# Substitutions in a minibinder against a Haliscomenobacter DUF4440 protein

## The starting design and its pose

The starting design is a 63-residue, three-helix minibinder set against a DUF4440 domain-containing protein from Haliscomenobacter. All structures and binding outcomes here are computed, not measured.

Target sequence: MKHSTFITLLFCTGSIVCTAQELQTKPNSTTMTSTVNSKMEPGIEIALDGFIKGGDENDLTKLESVLHADYRSTINQFMGQEGVTILDRGTYLSMTRDGKIGGSPRTYQVVHHQSLGHTAHVQVHMESAQLIFDNFLSFVQDKTGKWWLINDAATAKPKP

Starting binder: MTVLEQFQEYYKNLKDYIIKEQAEIFYALDAYIKTVPEGTDEYRQAEEVKGMILIELLIEMLN

The binder's third helix lays Leu54, Leu57, Leu58 and Met61 against target Phe78, while Ile59 meets target Lys100 and Leu62 reaches target Ile75, Leu87 and Ile101. From the second helix, Ile19 rests on target Gln130, Leu131 and Pro158, and Phe26 and Tyr27 cover target Met79. Binder Lys50 hydrogen-bonds to target Gln81, and the terminal Asn63 to target Tyr92 and Gly102.

Each round applies several substitutions to the incumbent, the best design so far. Substitutions always refer to the binder, and target residues are labelled as such.

## Round 1: I19F+F26A+M61E

I19F+F26A+M61E ranks far lower than the starting design and has no reliable pose. Met61 lies among target Phe78, Met79, Leu131, Ala156 and Pro158, where glutamate would put a charge in nonpolar surroundings. Ala26 removes a ring from target Met79 and Gln81, and Phe19 may crowd target Leu131. Any of these could contribute.

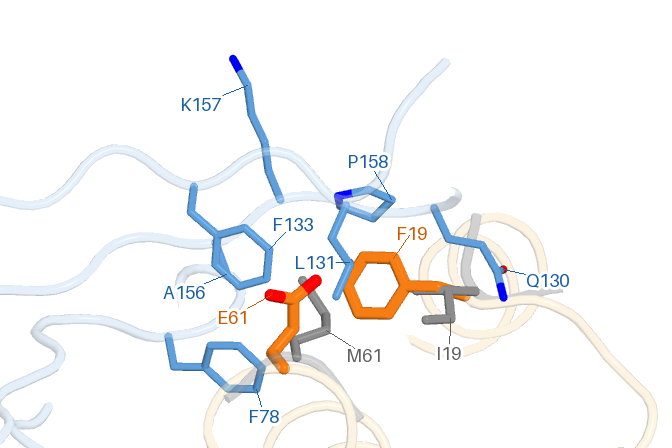
M61E and I19F on the earlier pose near target Phe78, Leu131 and Pro158, with old side chains gray, new ones orange and target residues blue. In every panel, a dashed line is a polar contact in that particular model; a bond that most other predictions lack is treated as absent in the text.

## Round 2: I19V+A23S+E24Q+E38L

The variant I19V+A23S+E24Q+E38L ranks worse, with an uncertain placement. Valine shortens the side chain that meets target Leu131 and Pro158, and serine adds a hydroxyl where Ala23 grazes target Met79 and Pro158. Both plausibly weaken nonpolar packing. Glu24 and the loop residue Glu38 have no persistent target partners.

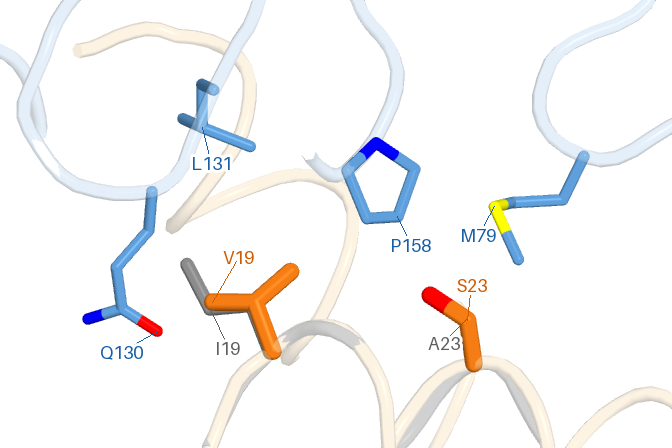
I19V and A23S on the earlier pose, with target Met79, Leu131 and Pro158.

## Round 3: K20A+I59M+M61F

With K20A+I59M+M61F, the design is predicted to bind better and becomes the incumbent. Ile59 meets only target Lys100, whereas the longer, flexible Met59 also reaches target Met95 and Ile101. Phe61 keeps the partners of Met61, including target Phe78, Leu131 and Pro158, and its rigid ring may fill that space more fully.

Ala20 gives up packing on target Pro160 and only brushes target Pro158 and Lys159. Binder Asn63 loses its hydrogen bonds to target Tyr92 and Gly102. Improved nonpolar packing may outweigh these losses, although no substitution is tested alone.

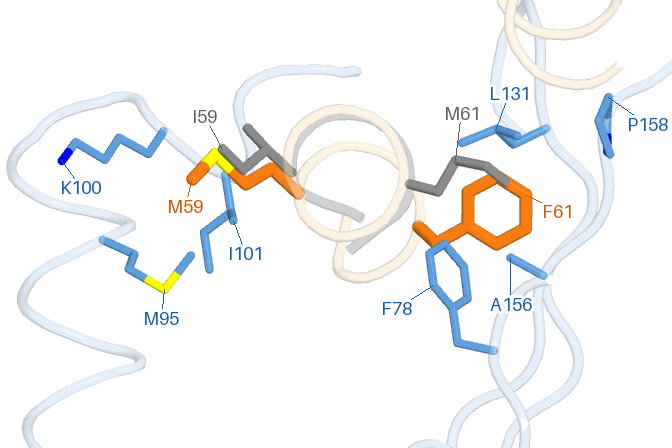
M61F and I59M among target Phe78, Met95, Ile101 and Leu131.

## Round 4: I18F+L57A+L58K+L62E

I18F+L57A+L58K+L62E ranks much worse than the incumbent, and its position on the target is unresolved. It removes three packing leucines: Leu57 from target Phe78 and Met79, Leu58 from target Phe78 and Thr85, and Leu62 from target Ile75, Leu87 and Ile101. A methyl group and two charged side chains are probably poor replacements on this greasy surface. Ile18, in a loop, only skims target Gln130.

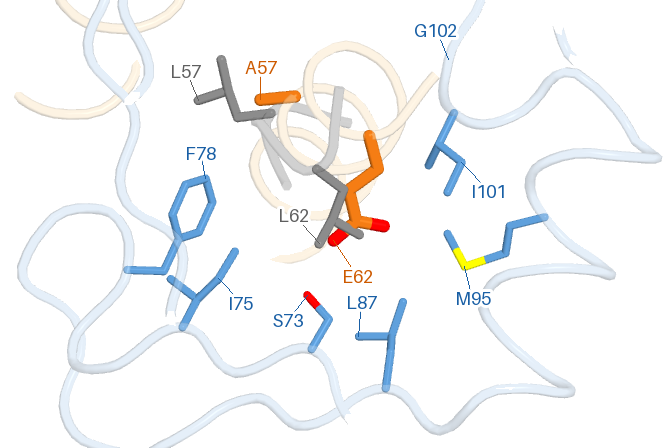
L62E and L57A on the earlier pose, beside target Ile75, Phe78, Leu87 and Ile101.

## Round 5: Y10F+M52A+L54F+L58Y

The combination Y10F+M52A+L54F+L58Y ranks higher and is carried forward. Tyr58 retains the leucine's contacts with target Phe78 and Thr85 and extends to target Ile75, which binder Leu62 now leaves. Phe54 stays on target Phe78 and Gln81 but no longer meets target Met79. Broad aromatic faces may suit the surface around target Phe78.

Elsewhere, binder Asp30 gains a hydrogen bond to target Gln81, and Asn63 bonds to the backbone of target Ser104 and packs against target Phe133. Positions 10 and 52 make no lasting target contact before or after, though indirect effects remain possible.

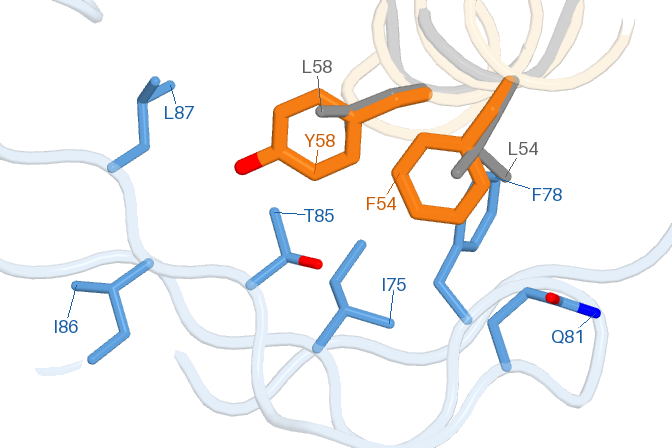
L58Y and L54F near target Ile75, Phe78, Gln81 and Thr85, with the old binder laid onto the new pose.

## Round 6: I18R+Y27N+D30S+K50R

Predicted binding is far worse for I18R+Y27N+D30S+K50R, which yields no dependable pose. Asp30 and Lys50 both hydrogen-bond to target Gln81. Serine may be too short to do so, and arginine presents its donors in a different geometry. Asn27 also takes a ring off target Met79, while Arg18 adds charge at the rim.

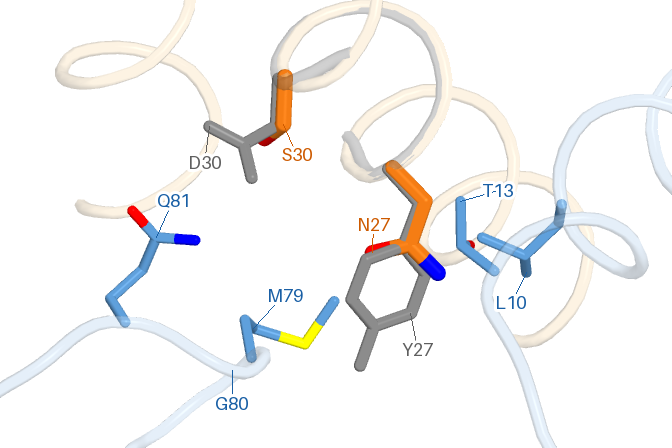
Y27N and D30S on the earlier pose, facing target Met79, Gly80 and Gln81.

## Round 7: I18L+I19V+Y27F+L57Q

I18L+I19V+Y27F+L57Q ranks far below the incumbent and cannot be placed with confidence. Gln57 brings a polar amide to the leucine's site on target Phe78 and Met79, a plausible cost, and Val19 again trims the contact with target Leu131 and Pro158. Leu18 and Phe27 are chemically mild changes, but their effects cannot be separated.

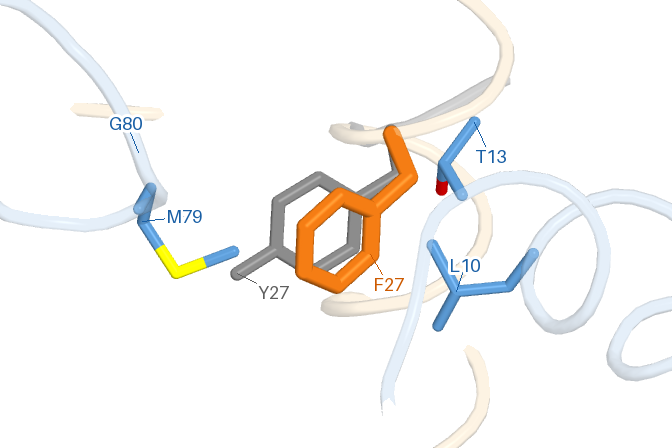
Y27F on the earlier pose, near target Met79 and Gly80.

## Round 8: Y17W+E24Y+L62M

Introducing Y17W+E24Y+L62M gives a much lower rank and no settled pose. Only Leu62 has steady target partners, target Leu87 and Ile101. Methionine keeps it nonpolar, so branched shape may matter here, or the new rings at 17 and 24 may disturb the binder. The contacts do not explain so large a drop.

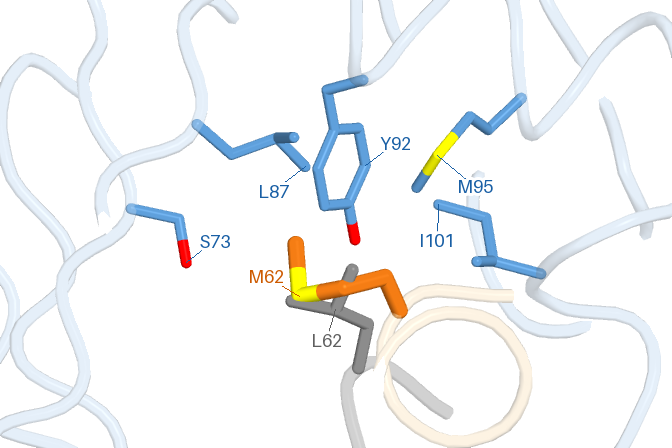
L62M on the earlier pose, with target Leu87, Met95 and Ile101.

## Round 9: I18W+D30T+Y58W+L62T

I18W+D30T+Y58W+L62T is predicted to bind far worse, and its pose is unreliable. Tryptophan may be too wide for the space Tyr58 occupies by target Ile75, Phe78 and Thr85. Thr62 offers less nonpolar surface to target Leu87 and Ile101, Thr30 removes the carboxylate bonded to target Gln81, and Trp18 adds bulk near target Gln130.

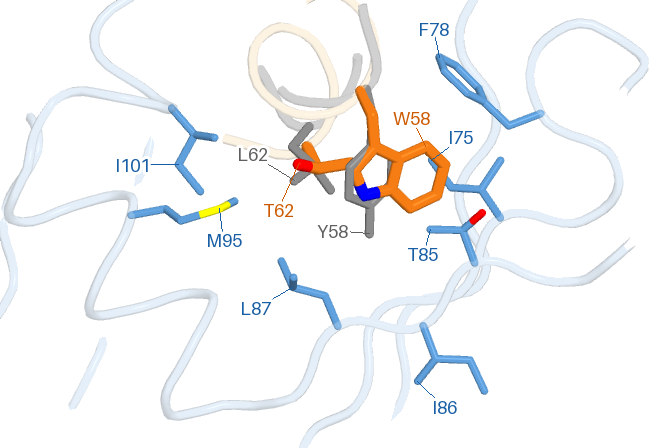
Y58W and L62T on the earlier pose, among target Ile75, Phe78, Leu87 and Ile101.

## Round 10: I18T+F61W+N63D

The set I18T+F61W+N63D ranks far worse, without a trustworthy placement. In the incumbent, Asn63 hydrogen-bonds to target Asp56 and to the backbones of target Gly102 and Ser104. Aspartate loses the side-chain donor and could repel target Asp56. Trp61 may overfill the site between target Phe78, Leu131 and Ala156, while Thr18 alters only a marginal contact.

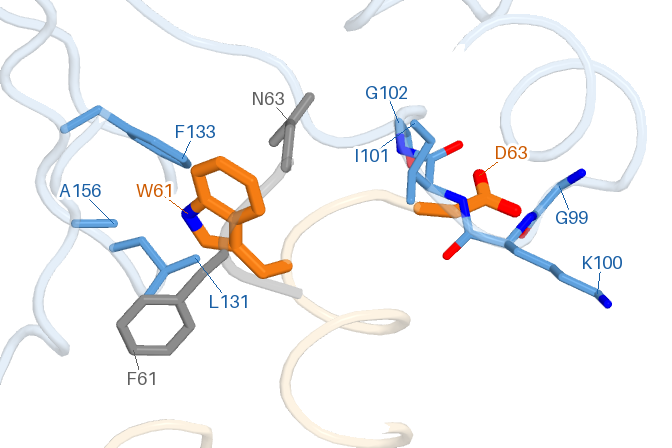
F61W and N63D on the earlier pose, near target Gly102, Leu131, Phe133 and Ala156.

## Round 11: E24D+L57I+Y58W+F61Y

With E24D+L57I+Y58W+F61Y, the design ranks much lower and lacks a well-defined pose. Three substitutions reshape residues that share target Phe78. Tyr61 would push a hydroxyl toward nonpolar target Leu131 and Ala156, Trp58 again adds width, and Ile57 moves the branch point next to the helix backbone. Asp24 lies outside the interface.

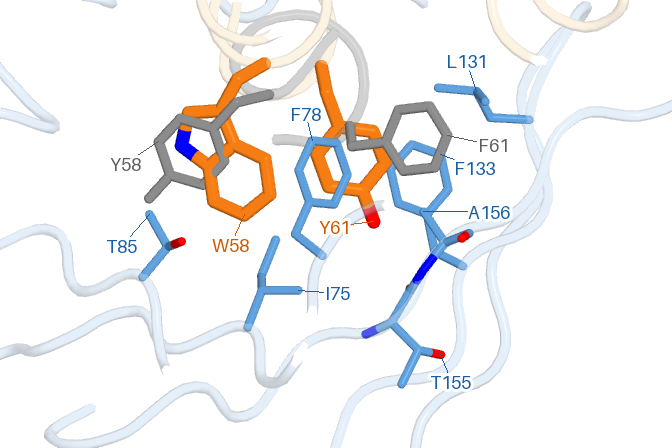
F61Y and Y58W on the earlier pose, with target Ile75, Phe78, Leu131 and Ala156.

## Round 12: E24Q+F26Y+E60K

A far worse rank follows E24Q+F26Y+E60K, and the pose is left in doubt. Tyr26 adds a hydroxyl to the ring lying on target Met79 and Gln81. Glu60 only grazes target Leu131, and Glu24 has no stable partner. Replacing both acids makes the binder more positive, which could matter, but the contacts offer no clear explanation.

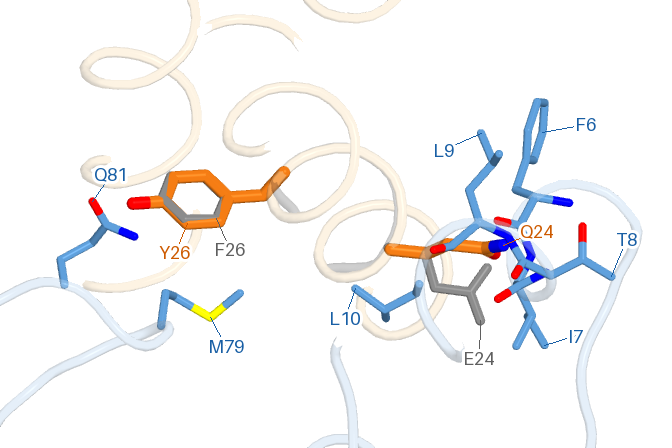
F26Y and E24Q on the earlier pose, with target Leu10, Met79 and Gln81.

## Round 13: F10L+A23I+K50L

F10L+A23I+K50L ranks far lower, with no convincing pose. Leucine cannot supply the hydrogen bond from Lys50 to target Gln81. Isoleucine may not fit where Ala23 lightly touches target Met79 and Pro158. Position 10, in the first helix, is off the interface and would presumably act through the fold.

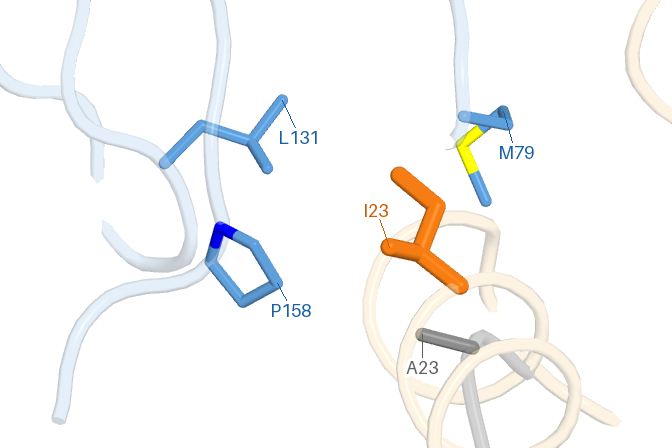
A23I beside target Met79, Leu131 and Pro158.

## Round 14: F26I+K50H+Y58Q+N63W

For F26I+K50H+Y58Q+N63W, predicted binding is much worse and the placement uncertain. Ile26 and Gln58 remove rings from target Met79 and Phe78, respectively. His50 may fall short of target Gln81, and Trp63 replaces a small amide held in a hydrogen-bond network with a bulky indole. Both packing and polar contacts probably suffer.

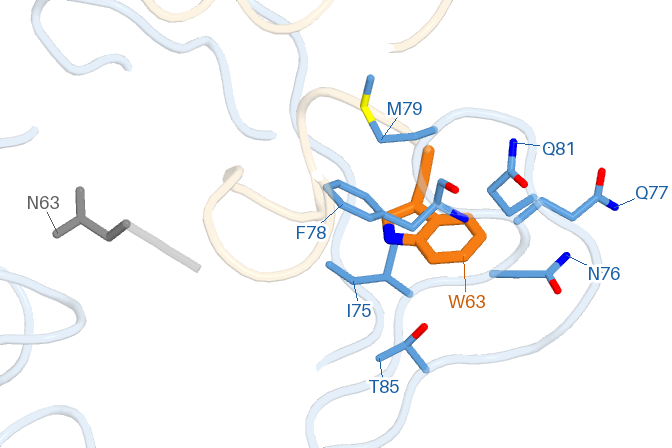
N63W on the earlier pose, with target Ile75, Phe78 and Met79.

## Round 15: I19E+K50E+Y58A+F61M

I19E+K50E+Y58A+F61M ranks far worse and produces no reliable arrangement. Glu19 places a charge by target Leu131 and Pro158, Glu50 reverses the charge facing target Gln81, and Ala58 strips the ring from target Ile75 and Phe78. Met61 is compatible with the starting pose, so that reversion is less likely to explain the drop alone.

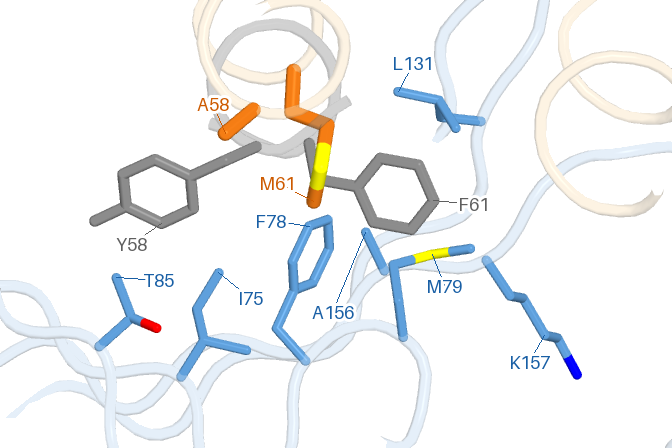
F61M and Y58A on the earlier pose, near target Ile75, Phe78 and Leu131.

## Round 16: Y43H+Q45R+I55M

The variant Y43H+Q45R+I55M ranks better and replaces the incumbent. All three positions lie in the third helix, and none touches the target steadily before or after, so contacts do not account for the gain. Methionine and arginine both favor helices and might steady this one, but that is only an inference.

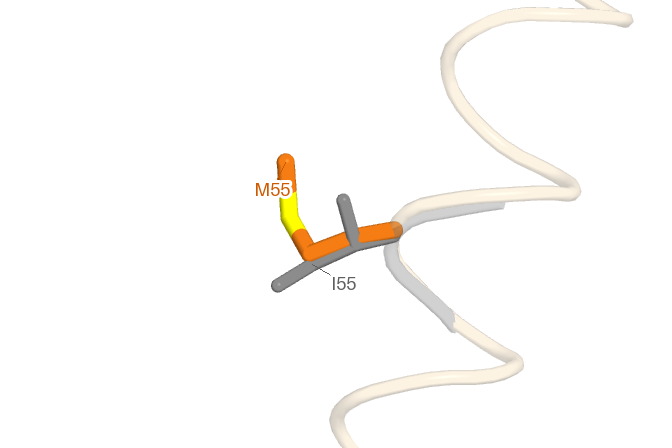
I55M, with no target residue close enough to be drawn.

## Round 17: F54V+M59S+E60R

F54V+M59S+E60R is predicted to bind much worse, with an unresolved pose. Val54 offers less surface to target Phe78 and Gln81, and Ser59 is probably too short and polar to span target Met95, Lys100 and Ile101. Arg60 reverses a peripheral charge near target Leu131.

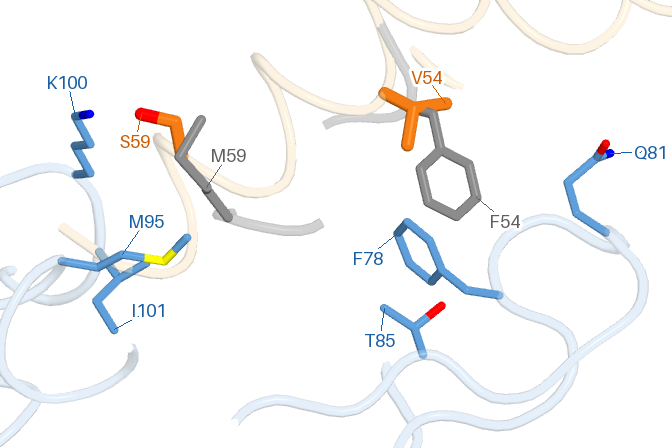
M59S and F54V on the earlier pose, with target Phe78, Gln81, Met95 and Ile101.

## Round 18: F26I+F54I+M59F

With F26I+F54I+M59F, the design ranks far lower and has no dependable placement, although all three positions stay hydrophobic. The isoleucines remove flat rings flanking target Gln81, and rigid Phe59 may not settle against target Met95 and Ile101 as methionine does. Shape appears to matter alongside hydrophobicity.

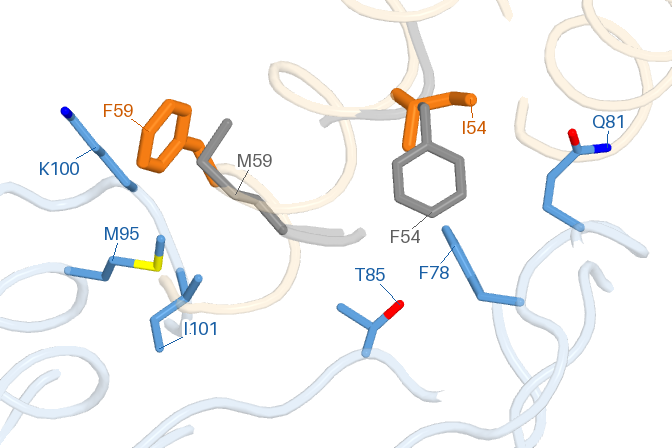
M59F and F54I on the earlier pose, near target Phe78, Gln81, Met95 and Ile101.

## The final design

The best design is the round 16 variant, which carries Y10F+K20A+Y43H+Q45R+M52A+L54F+I55M+L58Y+I59M+M61F. It ranks far higher than the start, and its interface is predicted with confidence.

Final binder: MTVLEQFQEFYKNLKDYIIAEQAEIFYALDAYIKTVPEGTDEHRRAEEVKGAIFMELYMEFLN

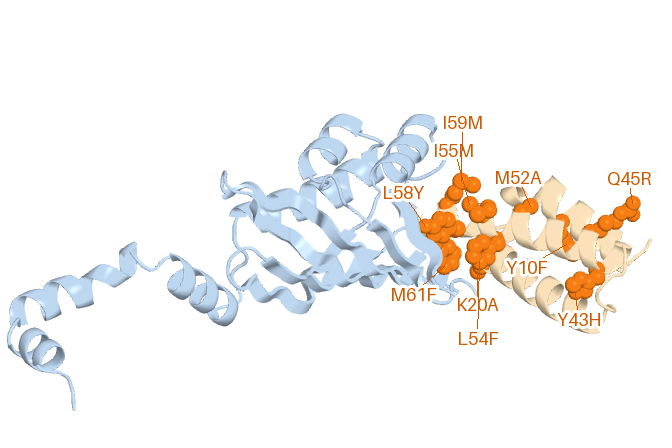
The final complex, with the target pale blue, the binder pale orange and side chains that differ from the start as orange spheres.

## What the predictions favor

Because substitutions come in groups, preferences at single positions are inferences. The predictions favor a hydrophobic face on the third helix, with Phe54, Leu57, Tyr58 and Phe61 gathered around target Phe78. Tyr58 extends to target Ile75, and Phe61 to target Leu131, Ala156 and Pro158. Flexible Met59 suits target Met95 and Ile101, and branched Leu62 suits target Leu87 and Ile101. On the second helix, Ile19 covers target Leu131 and Pro158, the rings of Phe26 and Tyr27 cover target Met79, and position 23 stays small.

The favored polar contacts are Asp30 and Lys50 to target Gln81, and Asn63 to target Asp56, Gly102 and Ser104. The changes to avoid, as modelled, are losing these hydrogen bonds, putting charged or small side chains on the hydrophobic face, using tryptophan at 58 or 61, and placing valine or isoleucine at 54. Even conservative replacements appear in much lower-ranked variants, so this target seems to want a close match in shape as well as chemistry.